Substitutions in a nanobody against a BrnT family toxin

The target was a BrnT family toxin from Moraxella: MPTFQIYGVTFHWRDDKWYATYDRRNIEIEEAVSVFEDPYRMTDIDNRFDYDEMRMITVGLSNKSRLLTVAWVEIDEQNIKIITAFKAGHNQTEGYYAYRQI

The starting binder was a nanobody, numbered sequentially along its chain: QVQLVESGGGMVQPGGSLRLSCAASGFNLRYFNMSWVRRAPGKGPEWVSVIRGMDDETSYADSVEGRFTISRDNAKNTLYLQMNSLKPEDTALYYCARLTAPTRPPGGEYWGQGTQVTVSS

Computed backbone of the complex, before any changes:
Amino acid sequence: MPTFQIYGVTFHWRDDKWYATYDRRNIEIEEAVSVFEDPYRMTDIDNRFDYDEMRMITVGLSNKSRLLTVAWVEIDEQNIKIITAFKAGHNQTEGYYAYRQI
Amino acid sequence: QVQLVESGGGMVQPGGSLRLSCAASGFNLRYFNMSWVRRAPGKGPEWVSVIRGMDDETSYADSVEGRFTISRDNAKNTLYLQMNSLKPEDTALYYCARLTAPTRPPGGEYWGQGTQVTVSS
């Protein structure tokens, strides 16, 4: 299983699932992981659906200067799994730049 | 269920030190922006310090920089505030907070009950 590591945290993903939707999203896994290097990134628990595990959302600027929403789960204290990423929605975008302009 | 419990407050003389703790449960502290906020008598909330999720970068209000140190122990899921060179102006109820952004966002914040710090001769 391919990985990246930053800040002592290892990022995992399902490569087959990631690229099953790639054409629609056009987001490389490396770009999704780069969101975690944005010092203004916003992180919260994902309550959009009734998941059977605690899912997290991180919103931040990627290394291609796109605002992305990255959905992920904790595997353990040093390992997380990226589930999906997509361009941030309108409300997330407004929220992100409002905090950044303070 | 998310819970934050502060402790370590008390009475100290000016120039003294205290270490505040904030025990977190229901979430992994490592991945969140965490903050200390204080409320002095007759004043609204004042941001004191933030530690960013994952990368542990810290920032401080000008009034406390050089005297206070925010830190966390991820193994114990606990946030700390080391307060040195305490002044009467530091007298306040101190709260631990979980933030969505590294700045204070409306909504999405969770607060503990607070721990009282009183600096008096």
């Amino acid at each position: 299983m391919p990985t990246f590591q930053i800040y002592g945290v290892t990022f995992h993903w399902r490569d087959d699932k990631w690229y099953a939707t790639y054409d629609r999203r056009n987001i490389e896994i490396e770009e999704a992981v780069s969101v975690f290097e944005d010092p203004y990134r916003m992180t919260d628990i994902d309550n959009r659906f009734d998941y059977d595990e605690m899912r997290m959302i991180t919103v931040g600027l990627s290394n291609k200067s796109r605002l992305l929403t990255v959905a992920w789960v904790e595997i353990d204290e040093q390992n997380i799994k990226i589930i999906t990423a997509f361009k941030a929605g309108h409300n997330q975008t407004e929220g992100y730049y409002a905090y950044r302009q303070i | 269920q998310v819970q934050l419990v502060e402790s370590g407050g008390g009475m100290v003389q000016p120039g003294g030190s205290l270490r505040l703790s904030c025990a977190a449960s229901g979430f992994n502290l490592r991945y969140f922006n965490m903050s200390w906020v204080r409320r002095a008598p007759g004043k609204g909330p004042e941001w004191v310090s933030v530690i960013r999720g994952m990368d542990d970068e810290t920032s401080y209000a000008d009034s406390v920089e050089g005297r206070f140190t925010i830190s966390r122990d991820n193994a114990k899921n606990t946030l700390y505030l080391q307060m040195n060179s305490l002044k009467p102006e530091d007298t306040a109820l101190y709260y631990c907070a979980r933030l969505t952004a590294p700045t204070r966002p409306p909504g999405g914040e969770y607060w503990g009950q607070g721990t009282q710090v009183t600096v008096s001769s």

All structures and outcomes described here were computed, and none was checked by experiment.

The first round tested N33Q. In this variant, predicted recognition of the target was far poorer than in the parent, the best design so far. Asn33, in the binder's CDR1, had only grazed target Arg41, yet with glutamine no reliable complex could be modelled. The longer side chain may have lacked room, although so faint a contact could not establish the cause. Asn33 was kept.

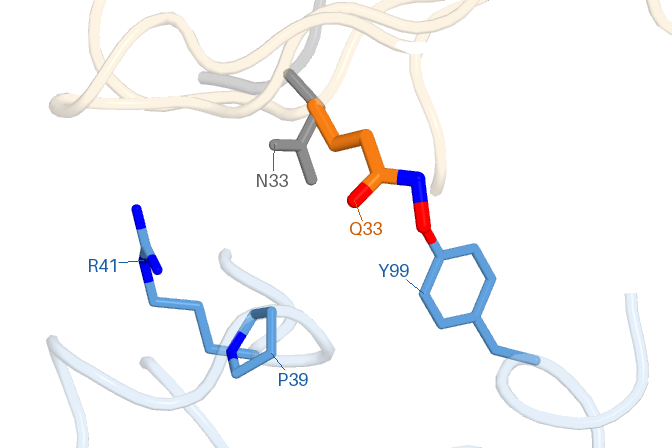
N33Q near target Pro39, Arg41 and Tyr99, with the old side chain in gray, the new one in orange and target residues in blue. In every panel, a dashed line is a polar contact in that particular model; a bond that most other predictions lack is treated as absent in the text.

The CDR3 substitutions L99Y+P105F in the binder weakened predicted binding. Leu99 had brushed target Thr43, and Pro105 had no lasting partner. The binder's new Tyr99 lay against the target's own Tyr99, while Phe105 reached target Ile102. These added contacts did not explain the decline, and both substitutions were dropped.

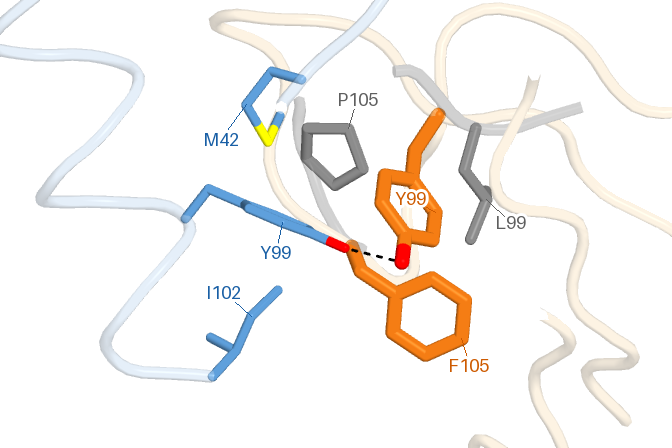
L99Y+P105F with target Met42, Tyr99 and Ile102.

R30K+D55G lowered the computed affinity for the target. Binder Arg30 had hydrogen-bonded to the backbone of target Tyr7 and Glu77, whereas lysine reached only Glu77. In CDR2, Asp55 had rested on target Tyr7 and formed a salt bridge with target Arg41, both of which glycine scarcely touched. The binder also shifted, and its Thr100 lost a backbone hydrogen bond to target Thr43. Either substitution could have been responsible, and the parent stood.

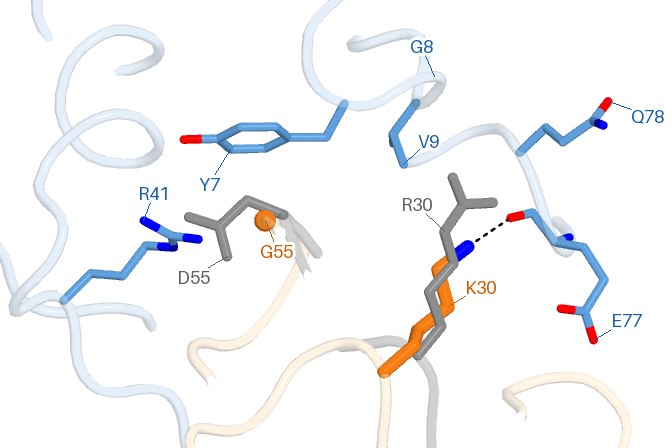
R30K+D55G with target Tyr7, Arg41 and Glu77.

The Y31F variant was assessed next, and its predicted binding was stronger than the parent's. Tyr31 in CDR1 had lain against target Trp72, Glu74 and Ile80 and hydrogen-bonded to the backbone of Glu77. Phenylalanine gave up that bond but kept the packing and extended it to target Val9 and Glu77. This partly hydrophobic site probably suited a plain ring better than one bearing a hydroxyl, which is costly to remove from water. The variant became the parent.

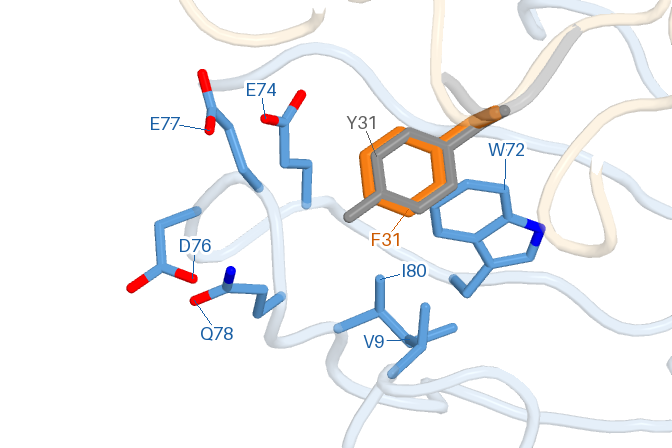
Y31F among target Val9, Trp72, Glu74, Glu77 and Ile80.

Between the parent and the N28T+M54F variant, the better predicted binder was the variant. Thr28 in CDR1 preserved the packing and hydrogen bond that asparagine had made with target Glu74. In CDR2, Met54 had touched target Phe11 and Phe36, whereas Phe54 met Val9, Phe36, Trp72 and Ile80. Binder Arg98 also gained contact with target Ile45. A ring filling the hydrophobic patch shared with binder Phe31 was a plausible cause, although neither substitution was tested alone. Both were carried forward.

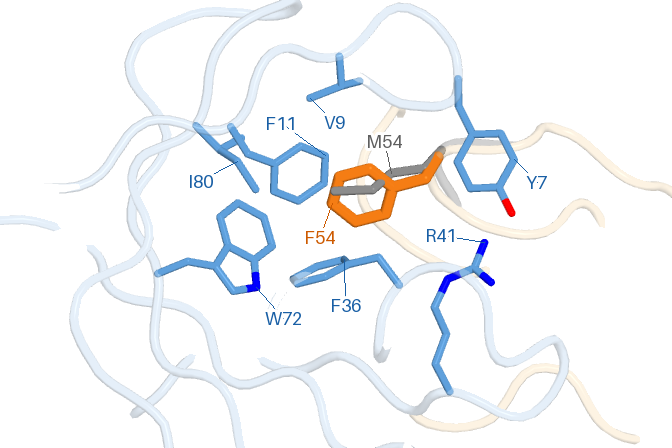
M54F among target Val9, Phe11, Phe36, Trp72 and Ile80.

In the F54M+T100F variant, modelled recognition was poorer than in the parent. The restored methionine touched target Tyr7 and Phe36 but missed Val9, Trp72 and Ile80. In CDR3, Phe100 still leaned on target Met42 but lacked threonine's hydrogen bonds to Asp44 and the Thr43 backbone. Packing and polar contacts were lost together, so their costs could not be separated, and the pair was discarded.

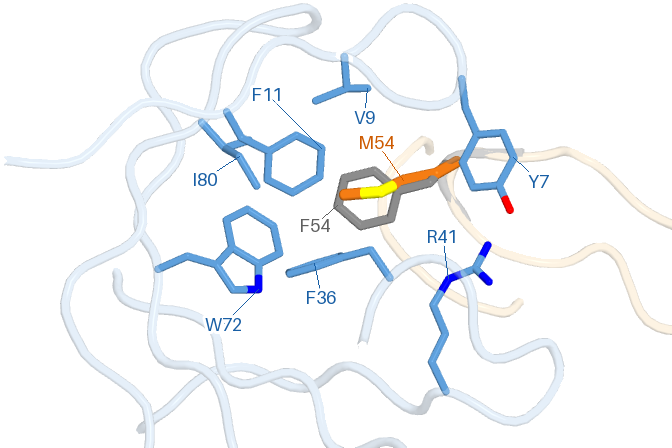
F54M with target Tyr7, Val9, Phe36, Trp72 and Ile80.

The CDR2 and CDR3 substitutions D55F+R98W in the binder greatly weakened predicted binding. They removed the salt bridges from Asp55 to target Arg41 and from Arg98 to target Asp44. Phe55 spread over target Ile6, Tyr7, Val9, Phe36 and Arg41, and Trp98 stayed against target Ile45. The binder shifted, and its Glu57 paired with Arg41 instead, while CDR1 lost contacts with target Tyr7 and Val9. The bulky rings may have found their packing at the expense of the overall fit. Neither was kept.

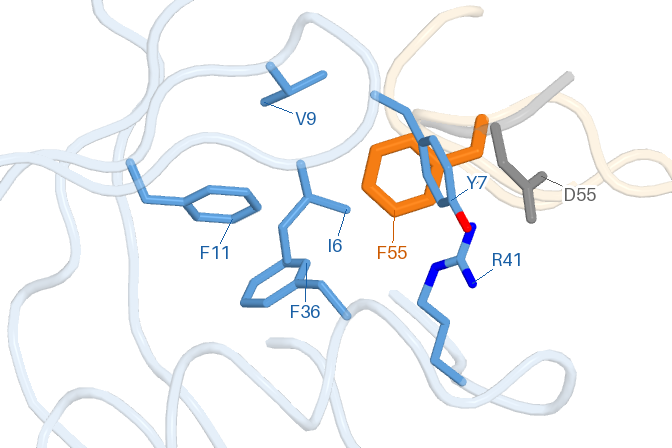
D55F with target Ile6, Tyr7, Val9, Phe36 and Arg41.

F31N+R52E sharply reduced the expected affinity and left no dependable model of the complex. Binder Phe31 had occupied the patch around target Trp72 and Ile80, which a small amide would be expected to cover poorly. Arg52 in CDR2 had lain against target Pro39, close to the like charge of Arg41. Reversing its charge might have relieved repulsion, but no benefit was visible in this pairing, and the parent remained.

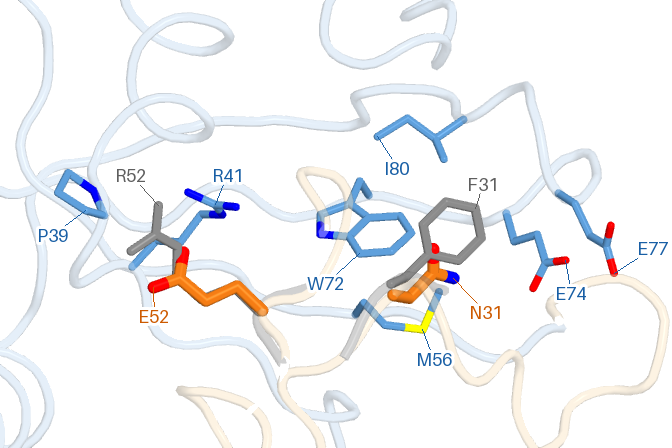
F31N+R52E laid onto the parent's pose, with target Pro39, Arg41, Trp72, Glu74 and Ile80.

The next round assessed R98M+P102V, whose computed binding was stronger than the parent's. In CDR3, Met98 gave up arginine's salt bridge and only skimmed target Asp44 and Ile45, while Val102 lost proline's contact with target Tyr40. Binder Thr100 also lost its hydrogen bonds and its packing with target Met42. In return, binder Thr28 met target Glu77, binder Asn33 hydrogen-bonded to the backbone of target Arg41, and binder Leu99 reached target Tyr99. The loop may have settled more favorably, but the contacts alone did not explain the gain. This variant became the parent.

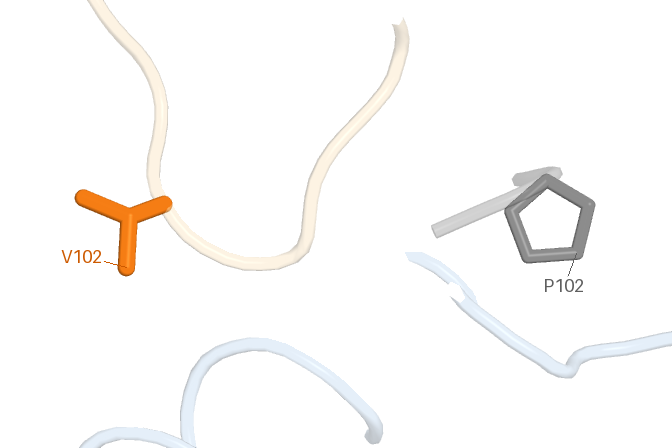
P102V with the old binder laid onto the new pose and no target residue close enough to be drawn.

Of the parent and the F31N+Y110M variant, the better predicted binder was by far the parent, which was retained. Binder Asn31 touched target Trp72 and hydrogen-bonded to Glu74 but lost the ring's packing with Glu77 and Ile80. In CDR3, Met110 lacked tyrosine's hydrogen bond to target Asn47. A new salt bridge from binder Arg30 to target Glu74 did not compensate. Both variants carrying Asn31 had fared badly, suggesting that the ring mattered, though each carried another substitution.

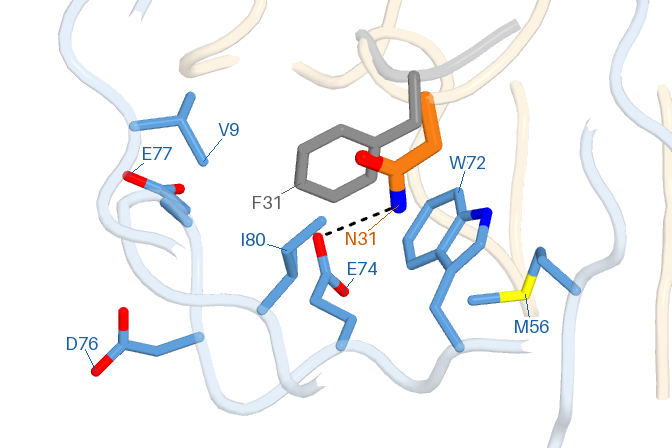
F31N with target Trp72, Glu74, Glu77 and Ile80.

In the D55S variant, predicted recognition was about equal to the parent's. Serine stayed against target Tyr7 and replaced the salt bridge to target Arg41 with a hydrogen bond. Binder Arg52 also left the vicinity of Arg41's charge and bonded to the backbone of target Pro39. A negative charge at position 55 thus seemed dispensable, but with no gain, Asp55 stayed.

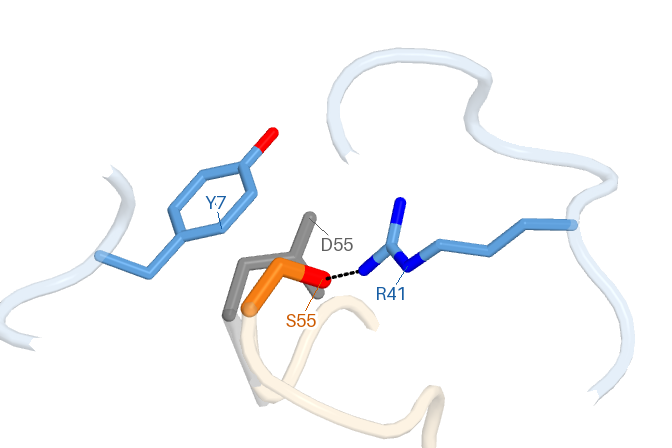
D55S beside target Tyr7 and Arg41.

The CDR2 and CDR3 substitutions D55E+A101S in the binder weakened modelled binding. Glutamate kept aspartate's contacts with target Tyr7 and Arg41. Ala101 had fitted against target Met42 and Gly95, whereas serine touched only Met42, and binder Phe54 lost target Ile80. The longer acid may have nudged CDR2, or the hydroxyl may have suited its nonpolar surroundings poorly. Both were set aside.

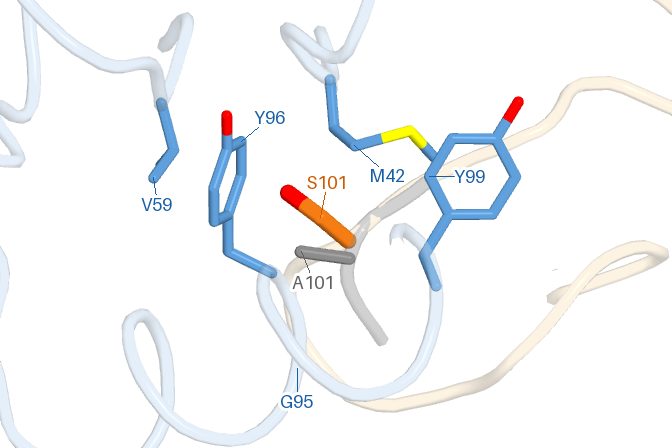
A101S with target Met42, Gly95 and Tyr99.

E109A left predicted binding essentially unchanged. Neither glutamate nor alanine at this CDR3 position made a persistent contact with the target, which probably accounted for the tolerance. The parent was kept.

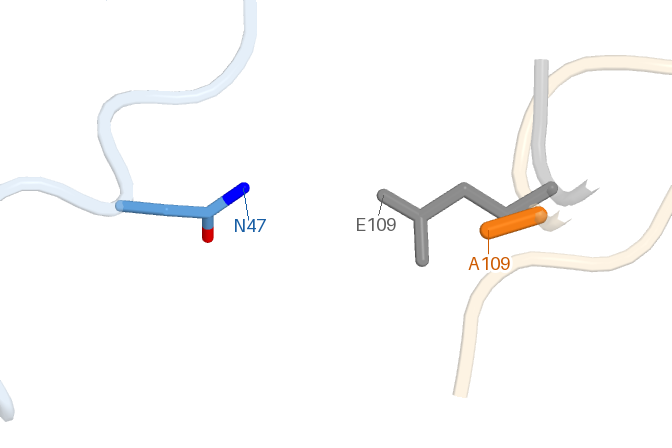
E109A with target Asn47.

When A101H was assessed, its computed binding was on par with the parent's. Binder His101 only brushed target Met42 and Asp44, where alanine had packed against Met42 and Gly95. That packing appeared not to be essential, which also made the loss of Gly95 a doubtful explanation for the D55E+A101S result. Alanine was retained.

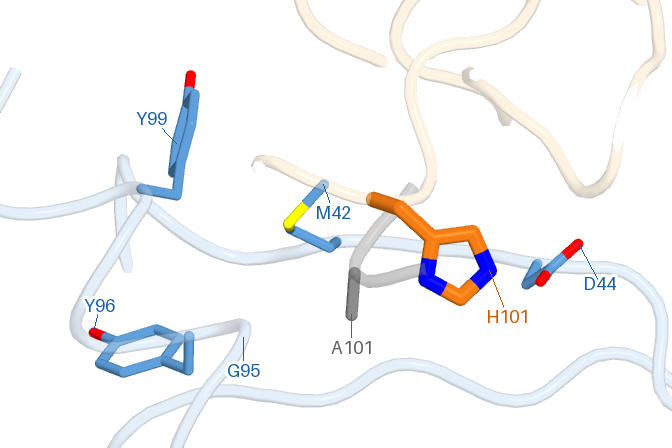
A101H with target Met42, Asp44 and Gly95.

Between the parent and the R30K variant, neither was predicted to bind better. As before, binder Lys30 kept the hydrogen bond to the backbone of target Glu77 and lost that to Tyr7. This pointed toward glycine, or the combination, as the trouble in R30K+D55G, although the parent had since changed. Arg30 remained.

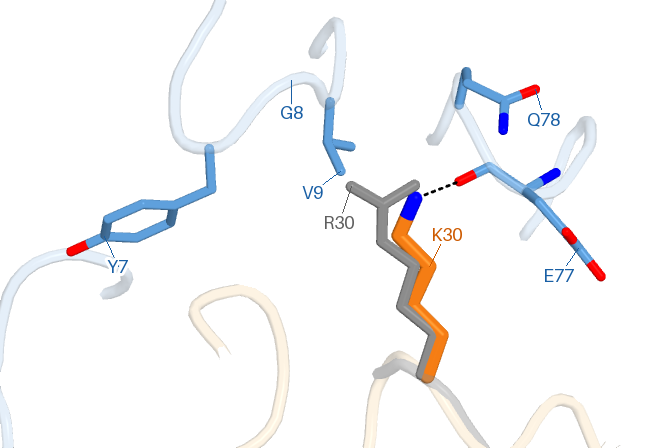
R30K with target Tyr7 and Glu77.

In the R30H+A101Y variant, modelled recognition roughly matched the parent's. Binder His30 lost arginine's hydrogen bonds and scarcely reached target Val9 and Glu77. Binder Tyr101 kept alanine's partners and added target Asp44, Ile57, Val59 and Gln92. The substitutions may have offset each other or may each have been neutral. The broader contact brought no net benefit, and neither was adopted.

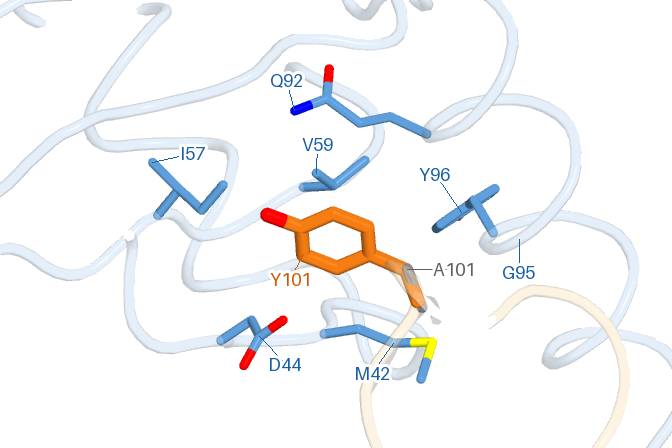
A101Y among target Met42, Asp44, Ile57, Val59, Gln92 and Gly95.

The CDR1 and CDR2 substitutions F32Y+F54E in the binder severely weakened predicted binding, and the variant could not be placed on the target with confidence. Phe32 had lain across target Thr43, Asp44, Ile45 and Met56, and Phe54 among target Tyr7, Val9, Phe36, Trp72 and Ile80. Burying a carboxylate in that hydrophobic patch was probably costly, although the hydroxyl of Tyr32 could also have interfered. The parent stood.

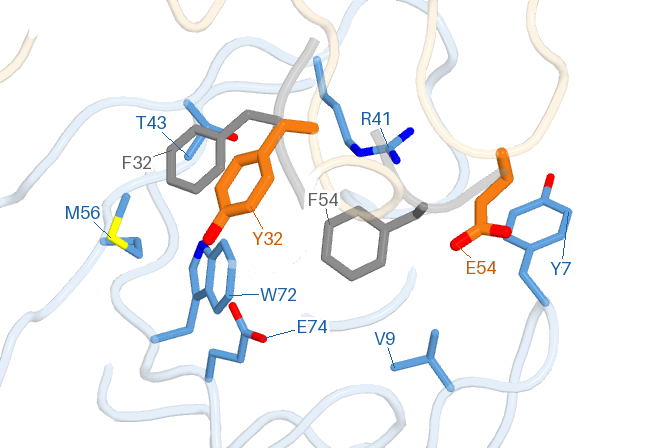
F32Y+F54E with target Tyr7, Val9, Thr43, Met56 and Trp72.

F54G+T100P greatly lowered the computed affinity, and again no trustworthy complex emerged. Glycine removed the binder's ring from the hydrophobic patch and could have loosened CDR2. Proline replaced a threonine that had rested on target Asp44, removing a backbone hydrogen-bond donor and constraining CDR3. Either change might have sufficed, and both were rejected.

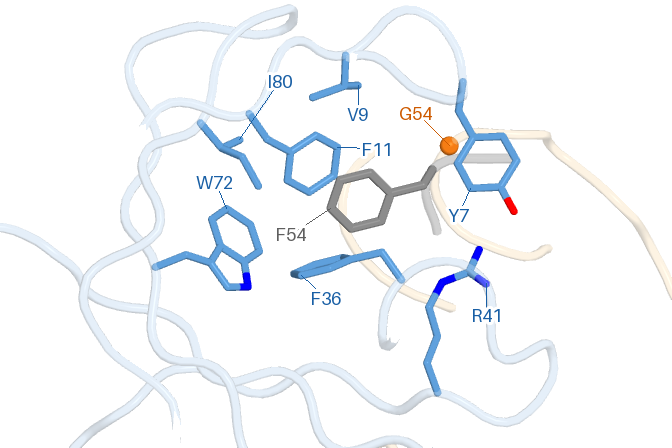
F54G laid onto the parent's pose, with target Tyr7, Val9, Phe36, Trp72 and Ile80.

For the R30L variant, predicted binding was comparable to the parent's. Binder Leu30 lay against target Glu77 in place of arginine's hydrogen bonds to the Tyr7 and Glu77 backbone. Together with the lysine and histidine variants, this suggested that position 30 needed neither its charge nor those bonds. The parent was unchanged.

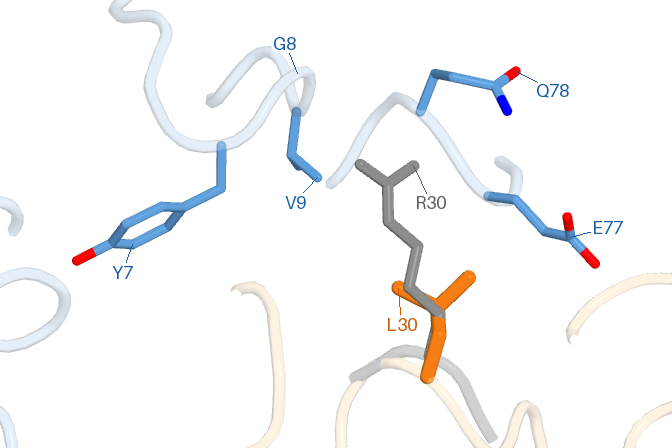
R30L with target Tyr7, Val9 and Glu77.

The best design overall carried N28T+Y31F+M54F+R98M+P102V. Its interface was modelled with confidence, and it was predicted to bind far better than the starting nanobody: QVQLVESGGGMVQPGGSLRLSCAASGFTLRFFNMSWVRRAPGKGPEWVSVIRGFDDETSYADSVEGRFTISRDNAKNTLYLQMNSLKPEDTALYYCAMLTAVTRPPGGEYWGQGTQVTVSS

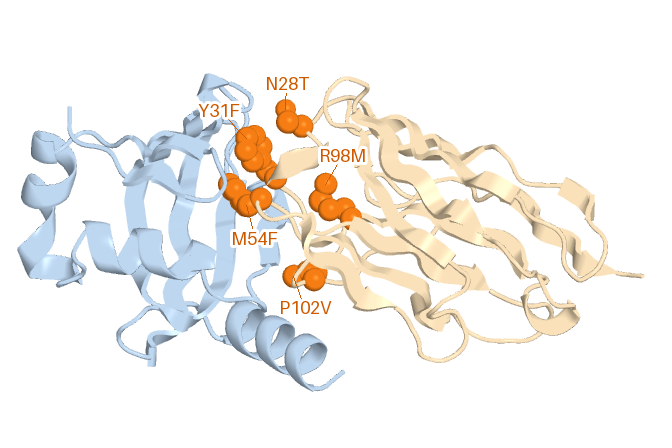
The whole final complex, with the target in pale blue, the binder in pale orange and the side chains that differ from the start as orange spheres.

The predictions favored a binder with phenylalanines at positions 31 and 54, covering the target's hydrophobic patch around Val9, Phe36, Trp72 and Ile80, although only the gain at 31 was isolated. Around them, binder Phe32 covered the target strand from Thr43 to Ile45, binder Thr28 bonded to target Glu74, and binder Asn33 and Gly53 bonded to target Arg41. Position 55 suited a short polar side chain, aspartate or serine, also facing Arg41. In CDR3, Met98 and Val102 were favored as a pair despite making little contact themselves, in a loop whose Leu99, Arg104 and Tyr110 engaged target Tyr99, Asp44 and Asn47, respectively. Binder positions 30, 101 and 109 tolerated change without rewarding it.

The predictions argued against lengthening binder Asn33 to glutamine. Less certainly, because the evidence came from paired substitutions, they also argued against replacing the rings at 31 and 54 with small or charged residues, and against adding aromatic bulk at binder positions 55, 98, 99, 100 and 105.